The target is acetyl-CoA acetyltransferase from Actinomycetes, possibly a single domain of it.

Target sequence: MPQITFTMATACETVDSVYATLSSGTQTMIAKGVRAEALGETSTVHAVLAKLKPLFLSTGNTFADTASKVSDPDMKAALNKLAEAARKEATFSSFAQFRSLESMTAAPEAVLKQKCSQAGSPLQNIE

Starting nanobody, numbered sequentially along the chain: QVQLQESGGGLVQAGGSLRLTCALSERISSILALGWFRQPPGKEREFVASLFWSDGSTHYTDSVKGRFTISRDNAENTLYLQMNSLKTEDTAVYYCAALRILKALGLRIEDYWGQGTQVTVSS

The predicted pose of the binder on its target:
Amino acid sequence: MPQITFTMATACETVDSVYATLSSGTQTMIAKGVRAEALGETSTVHAVLAKLKPLFLSTGNTFADTASKVSDPDMKAALNKLAEAARKEATFSSFAQFRSLESMTAAPEAVLKQKCSQAGSPLQNIE
Amino acid sequence: QVQLQESGGGLVQAGGSLRLTCALSERISSILALGWFRQPPGKEREFVASLFWSDGSTHYTDSVKGRFTISRDNAENTLYLQMNSLKTEDTAVYYCAALRILKALGLRIEDYWGQGTQVTVSS
Repeated sequence: MPQITFTMATACETVDSVYATLSSGTQTMIAKGVRAEALGETSTVHAVLAKLKPLFLSTGNTFADTASKVSDPDMKAALNKLAEAARKEATFSSFAQFRSLESMTAAPEAVLKQKCSQAGSPLQNIE
Repeated sequence: QVQLQESGGGLVQAGGSLRLTCALSERISSILALGWFRQPPGKEREFVASLFWSDGSTHYTDSVKGRFTISRDNAENTLYLQMNSLKTEDTAVYYCAALRILKALGLRIEDYWGQGTQVTVSS
């Protein structure tokens, strides 16, 4: 009977935990992959991407699930855009493709930062 | 926030040596590359040397090859530029720079710069 609906604070805590996961070691893997790609080390690029793909899929699912549970339409829209971006990233075969998505993720991430700051639950793990 | 602090600049006679040091304010797991740039008097900032953090590979502009050596100390979180056989055209403000990957979805790389250290090579 009761709907599951997140307060903005709960949504922000959930989102922040996703960014905490992204920061704790995955940036080193991304840096390794970017370097390998610049050097033409294709097998290393594919190996790094294979390790990252489950994380991007999980990220996309979490953002989509969170979007379904928030009532704020701007937060919902931003989370859905980020879910789409994360799922798209999971399909990439090169690190150059990630750069093509930067403009798509920056604006929705700014919305998340603004909404969470306004709600008193600022994101701690995003730059 | 990552902060970079250069030191080791000064006045030196042509043919002399200096070692520049760049200290990073914190250990950084997301550094892509570190480098040195310089700005000669009345000219634009130009690339000098770079180092990929992950494997230590290096690049140099042609005018410093064989004279300058970029290196790092992982335990000290420090980048060095050993400058040998200095020439008057090496006179410049030298800047340390870092490229890091930001904590964000997607690939975002930003650069960070120190405030610079003056190197003056007299004849």

All structures and binding effects described here come from computation, and only experiments could confirm them.

## Round 1: G106→S and R108→I

The CDR3 substitutions G106→S and R108→I together ranked lower than the starting nanobody, which remained the baseline. The pair added a hydroxyl at one position and traded a positive charge for a hydrophobic branch at the other. Neither design had a reliable placement on the target, so contacts could not explain the difference.

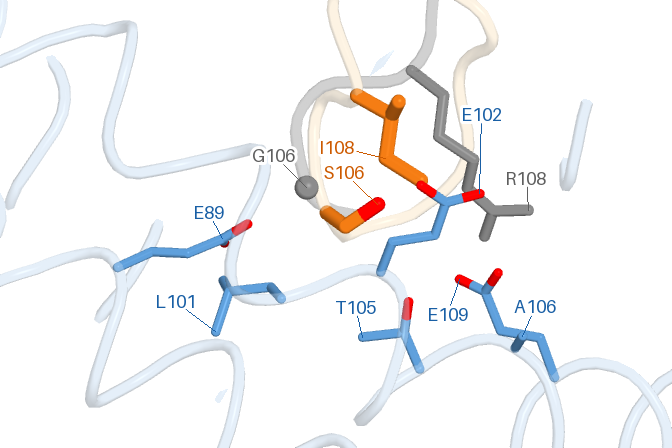
Binder substitutions G106→S and R108→I are shown with target E89, T105 and E109, with old side chains in gray, new ones in orange and target residues in blue. Throughout, dashed lines are the polar contacts of just the one model drawn; only those that persist from model to model count as bonds in the text.

## Round 2: L105→I

L105→I, also in CDR3, was predicted to be neutral and was not kept. It moved the branch point of the side chain while preserving its size and hydrophobicity, and the binding mode remained uncertain.

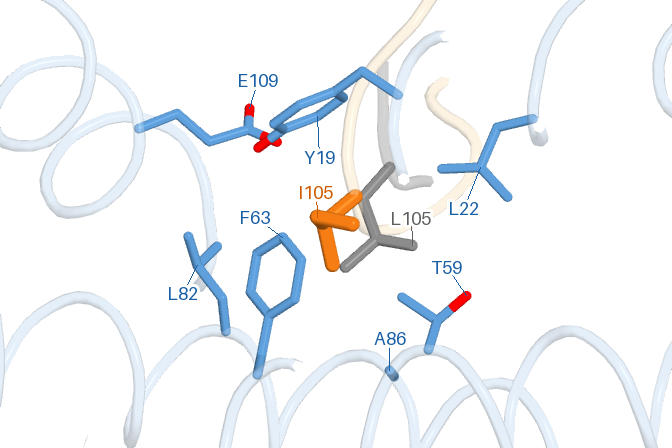
Binder L105→I is shown with target Y19, F63, L82 and A86.

## Round 3: L107→V

Shortening a CDR3 side chain with L107→V was predicted to be beneficial, and this design became the baseline. The nanobody now adopted a well-defined position, with its V107 resting against target I30, F95 and F98. These helical residues form a hydrophobic patch, which a compact, branched side chain plausibly fitted better than the longer leucine.

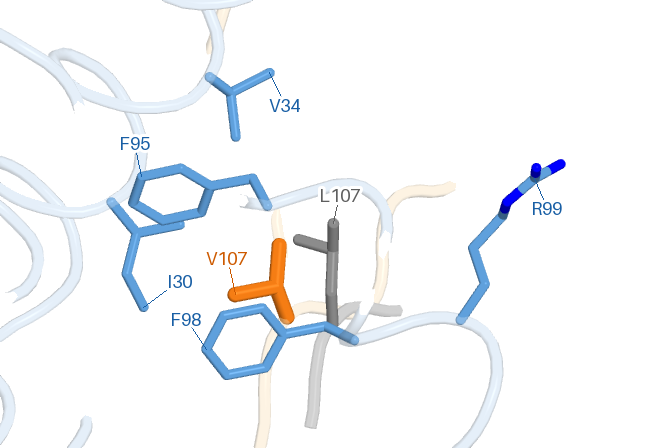
Binder L107→V is shown with target I30, F95 and F98.

## Round 4: G106→Y

G106→Y in CDR3 was predicted to be tolerated, with no real gain, and the baseline stood. The glycine backbone had hydrogen-bonded to target E89. Tyrosine instead lay against target Y19, F63, L82, A85, A86, T105 and E109 and hydrogen-bonded to the L82 backbone.

The nanobody also shifted. Its K103 gained a salt bridge to target E109, and its L105 met target Y19 and L22. However, binder R100 lost its salt bridge to target E127, and K103 left target N125 and I126. The new contacts may simply have offset those given up at the target's C-terminal tail.

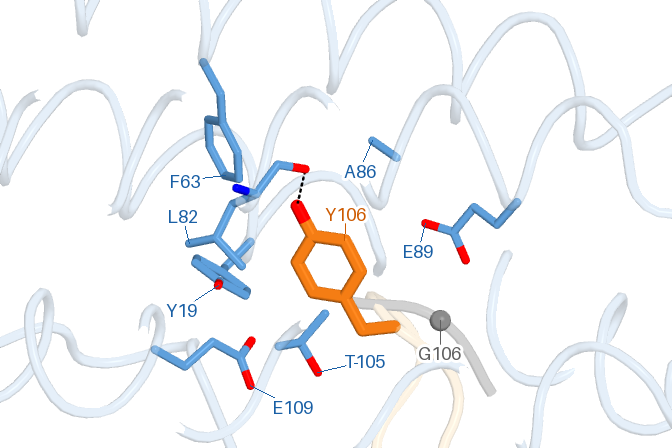
Binder G106→Y is shown with target Y19, F63, L82 and E89.

## Round 5: F52→V, V107→M and R108→N

Combining F52→V in CDR2 with V107→M and R108→N in CDR3 was predicted to be severely damaging and was discarded. In the baseline, binder F52 had contacted target A31 and R35, and V107 had occupied the hydrophobic patch. Binder R108 had formed a salt bridge to target E109, a hydrogen bond to T105 and contact with A106. With the ring, the compact valine and the charge all replaced, no dependable binding mode remained, and no single substitution could be blamed.

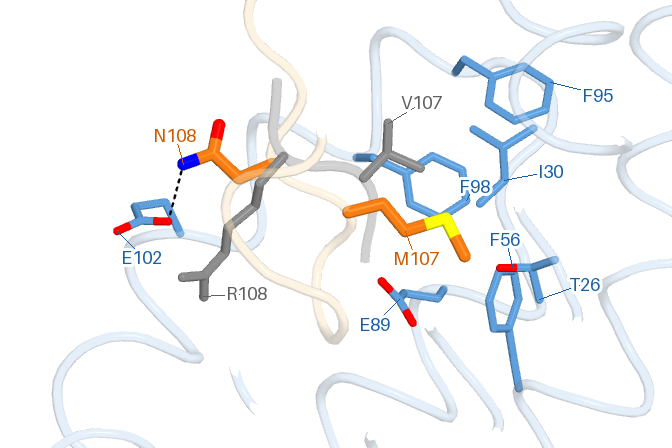
Binder V107→M and R108→N are shown with target I30, F95, F98 and E102.

## Round 6: S54→F, A104→G and L105→Q

S54→F in CDR2, together with A104→G and L105→Q in CDR3, was predicted to boost binding greatly, and all three were carried forward. Serine 54 had made no lasting contact, whereas phenylalanine lay across target A31, K32 and R35, whose nonpolar carbons can support an aromatic ring. Next to it, binder D55 gained a salt bridge to R35.

Binder position 104 only grazed the target as either alanine or glycine. Binder L105 had contacted target L82, A86 and E89, with a backbone hydrogen bond to E109; glutamine instead hydrogen-bonded to the L82 backbone. Binder K103 lost contact with target I126, and R108 lost its hydrogen bond to target T105. The new CDR2 contacts offered a plausible explanation, but the gain belonged to the combination.

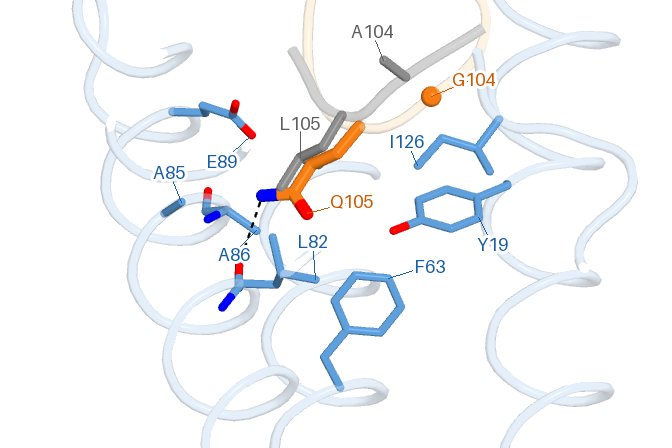
Binder L105→Q and A104→G are shown with target Y19, L82, A86 and E89.

## Round 7: V107→L

With V107→L, the design ranked lower, so valine stayed. Leucine still met target F95 and F98 but no longer I30, and binder L101's predecessor at that position, I101, lost contact with target Q27. New backbone hydrogen bonds, from binder Q105 to target E109 and binder G106 to target E89, did not compensate, nor did renewed contact between binder K103 and target I126. The longer side chain may have changed how CDR3 settled.

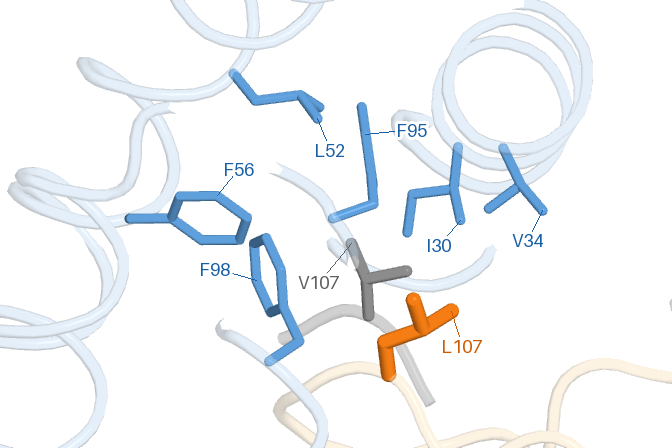
Binder V107→L is shown with target I30, F95 and F98.

## Round 8: F52→Y

F52→Y in CDR2 was predicted to be advantageous and joined the baseline. Both rings lay against target R35, and no new hydrogen bond appeared. A hydroxyl could suit the polar surroundings of an arginine, but the contacts themselves did not account for the improvement.

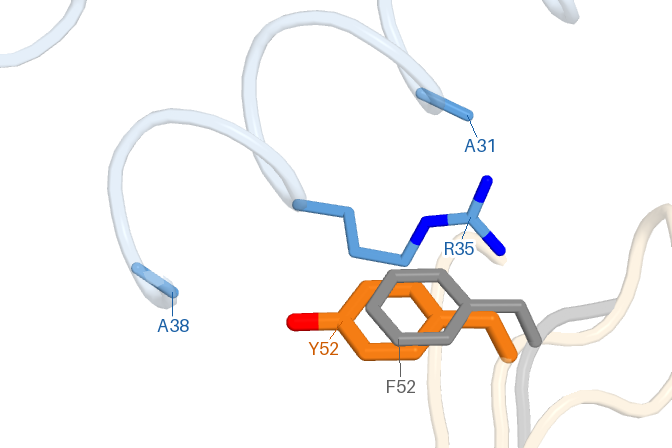
Binder F52→Y is shown with target A31, R35 and A38.

## Round 9: L32→I and I101→L

The paired substitutions L32→I in CDR1 and I101→L in CDR3 ranked higher and were both retained. Binder position 32 still contacted target A31 and V34, and position 101 still contacted target Q27 and I30. The new contact lay elsewhere, between binder I109 and target V34. Changing the branching may have refined the fit along this helix, although the two contributions could not be separated.

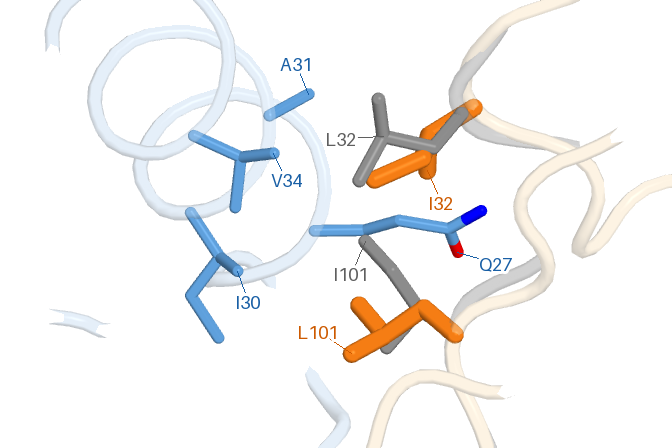
Binder L32→I and I101→L are shown with target Q27, I30, A31 and V34.

## Round 10: V107→T

V107→T was predicted to be strongly deleterious and was dropped. Threonine kept contact with target I30 and F98 and hydrogen-bonded to E89, but lost F95, while binder I109 left target V34. Gains elsewhere, including contact between binder R108 and target E102, were not enough. Because threonine is close to valine in shape, the likely cost was placing a hydroxyl in a hydrophobic site.

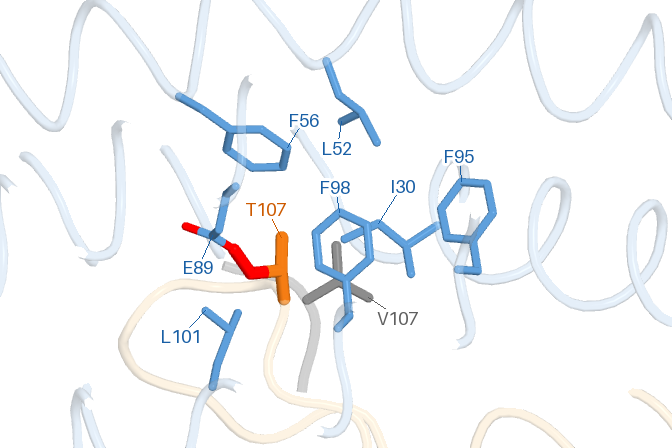
Binder V107→T is shown with target I30, E89, F95 and F98.

## Round 11: V107→L

On the updated baseline, V107→L was predicted to diminish binding, and valine was retained. This time leucine kept target I30, F95 and F98 and also reached F56. The gains around binder K103, Q105 and G106 seen in round 7 recurred, but binder I109 lost target V34. Reaching more of the patch was no advantage, perhaps because the extra bulk disturbed neighboring packing.

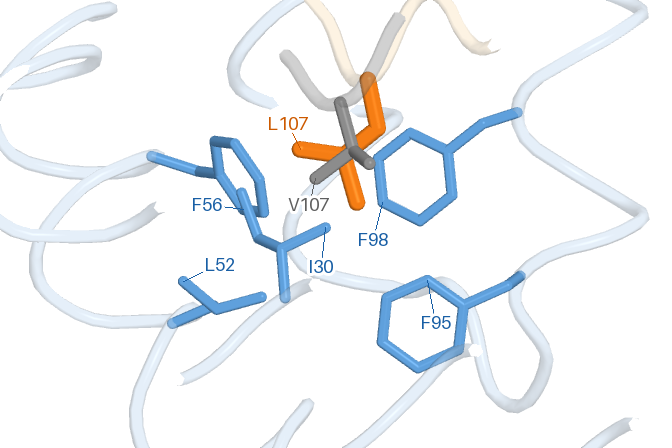
Binder V107→L is shown with target I30, F56, F95 and F98.

## Round 12: S30→Q, F54→D and R100→L

S30→Q in CDR1, F54→D in CDR2 and R100→L in CDR3 were jointly predicted to be harmful, leaving the baseline unchanged. Glutamine made fuller contact with target Q27 than serine had. Aspartate stayed against target A31, K32 and R35 and formed a salt bridge to R35, but gave up T28. Leucine lost arginine's salt bridge to target E127 and found no stable partner.

Binder I31 and W53 gained contacts with target Q27, and binder D55 with R35. Meanwhile, binder S57 lost its hydrogen bond to target R35, L101 lost Q27 and I109 lost V34. The losses apparently outweighed the gains, though no substitution was isolated.

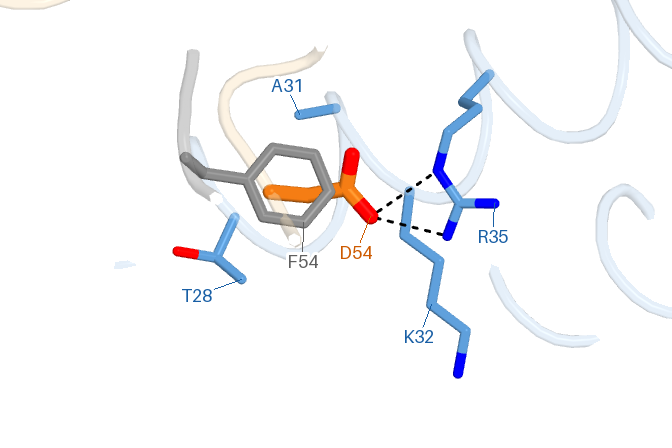
Binder F54→D is shown with target T28, A31, K32 and R35.

## Round 13: I32→D

Introducing a charge into CDR1 with I32→D ranked far lower and was not adopted. Isoleucine had covered target A31 and V34, whereas aspartate held no consistent contact, probably because these nonpolar residues offered nothing to a carboxylate. The effect spread to CDR3, where binder R100 lost its salt bridge to target E127, V107 lost F95 and I109 lost V34. Binder L101 gained target A31 and Q105 gained F63 and A86, without making up the loss.

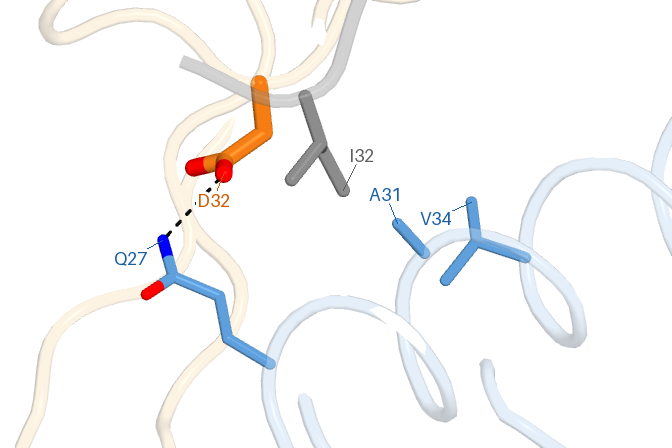
Binder I32→D is shown with target Q27, A31 and V34.

## Round 14: F54→N, G104→H and Q105→R

F54→N in CDR2, with G104→H and Q105→R in CDR3, was predicted to diminish binding sharply and was set aside. Binder F54 had spanned target T28, A31, K32 and R35. Binder G104 had lightly brushed target Y19, L22, N125 and I126, and Q105 had hydrogen-bonded to target E89 and the L82 backbone. The variant could not be reliably placed. Loss of the ring, crowding in CDR3 or both could have been responsible.

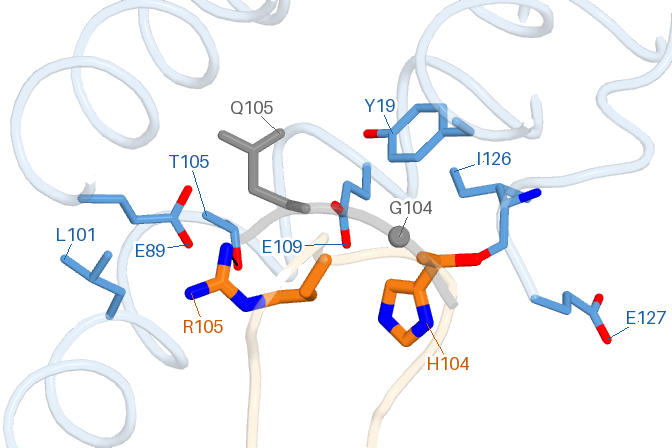
Binder G104→H and Q105→R are shown with target Y19, E89, E109 and I126.

## Round 15: I32→M, F54→L and D111→R

The combination of I32→M in CDR1, F54→L in CDR2 and D111→R in CDR3 was predicted to be highly damaging, and none was kept. Methionine preserved contact with target A31 and V34, but leucine held only target T28, giving up A31, K32 and R35. Binder position 111 had no steady partner with either charge. Binder Q105 lost its hydrogen bond to target E89 while gaining a backbone one to E109. Reduced coverage of the helix was the most visible loss, but the other substitutions may have contributed.

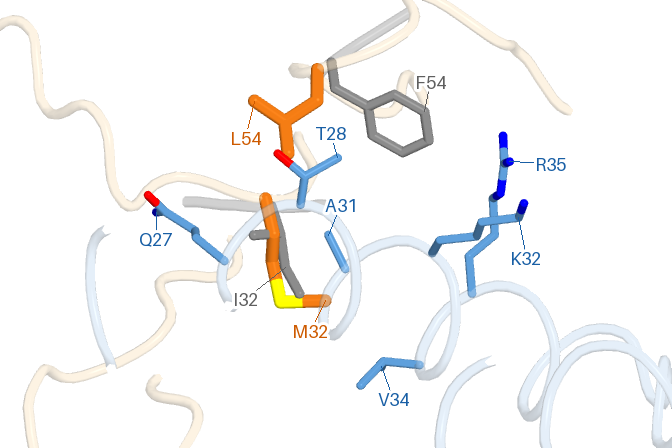
Binder I32→M and F54→L are shown with target T28, A31, K32, V34 and R35.

## Round 16: K103→T

K103→T in CDR3 was predicted to be very harmful, so lysine remained. It had lain against target N125 and E127, with hydrogen bonds to E127 that included a backbone-to-backbone link. Threonine only skimmed the tail and target L22 and T26. Binder Q105 lost its hydrogen bond to target E89, V107 lost F95 and I109 lost V34, although Q105 and V107 found other neighbors. A short, branched residue was probably less able to hold the backbone against the tail.

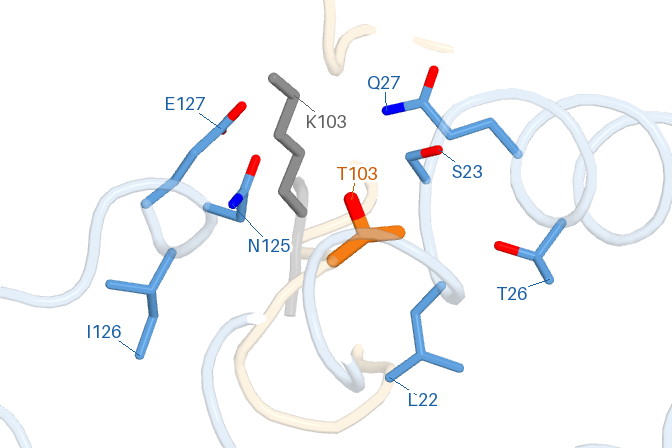
Binder K103→T is shown with target N125, I126 and E127.

## Round 17: L102→E

L102→E in CDR3 ranked far below the baseline and was not carried forward. Both side chains contacted target E127, but glutamate brought a negative charge close to that acidic terminal residue. Repulsion was the likely cause, and it was not offset by new contacts from binder K103 to target I126 and from the Q105 backbone to target E109.

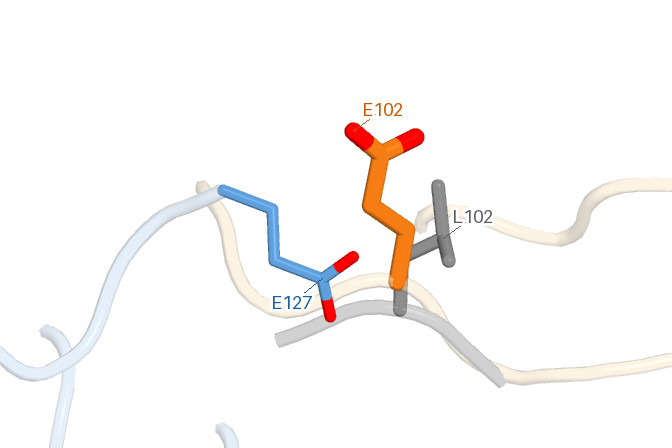
Binder L102→E is shown with target E127.

## The resulting design

The best design was the baseline reached in round 9, carrying L32→I, F52→Y, S54→F, I101→L, A104→G, L105→Q and L107→V. It ranked far higher than the starting nanobody, and its interface was predicted with confidence.

Final sequence: QVQLQESGGGLVQAGGSLRLTCALSERISSIIALGWFRQPPGKEREFVASLYWFDGSTHYTDSVKGRFTISRDNAENTLYLQMNSLKTEDTAVYYCAALRLLKGQGVRIEDYWGQGTQVTVSS

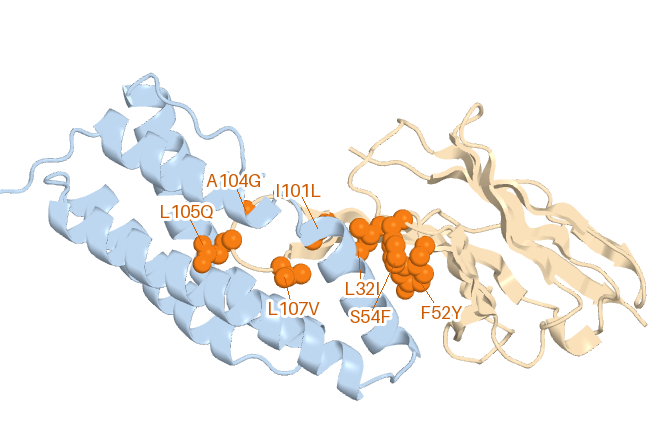
The whole final complex is shown with the target in pale blue, the binder in pale orange and side chains that differ from the start as orange spheres.

## What the target wants from a binder

The predictions favored a compact hydrophobic residue at binder position 107, against target I30, F95 and F98, where valine outranked both the longer leucine and the polar threonine. Along the target helix from Q27 to R35, they favored aliphatic side chains at binder 32, 101 and 109 and aromatic rings at 52 and 54. Binder D55 and S57 supplied polar partners for target R35, while Q105 hydrogen-bonded to target L82 and E89 and R108 paired with target E109. The support for F54, L101 and Q105 came only from combined substitutions.

At the target's tail, the favored arrangement placed binder R100, L102 and K103 around E127, combining positive charge, nonpolar contact and backbone hydrogen bonds. The predictions argued against acidic residues at binder 32 and 102, threonine at 103 and 107, and treating an added contact as a gain when it displaced established packing.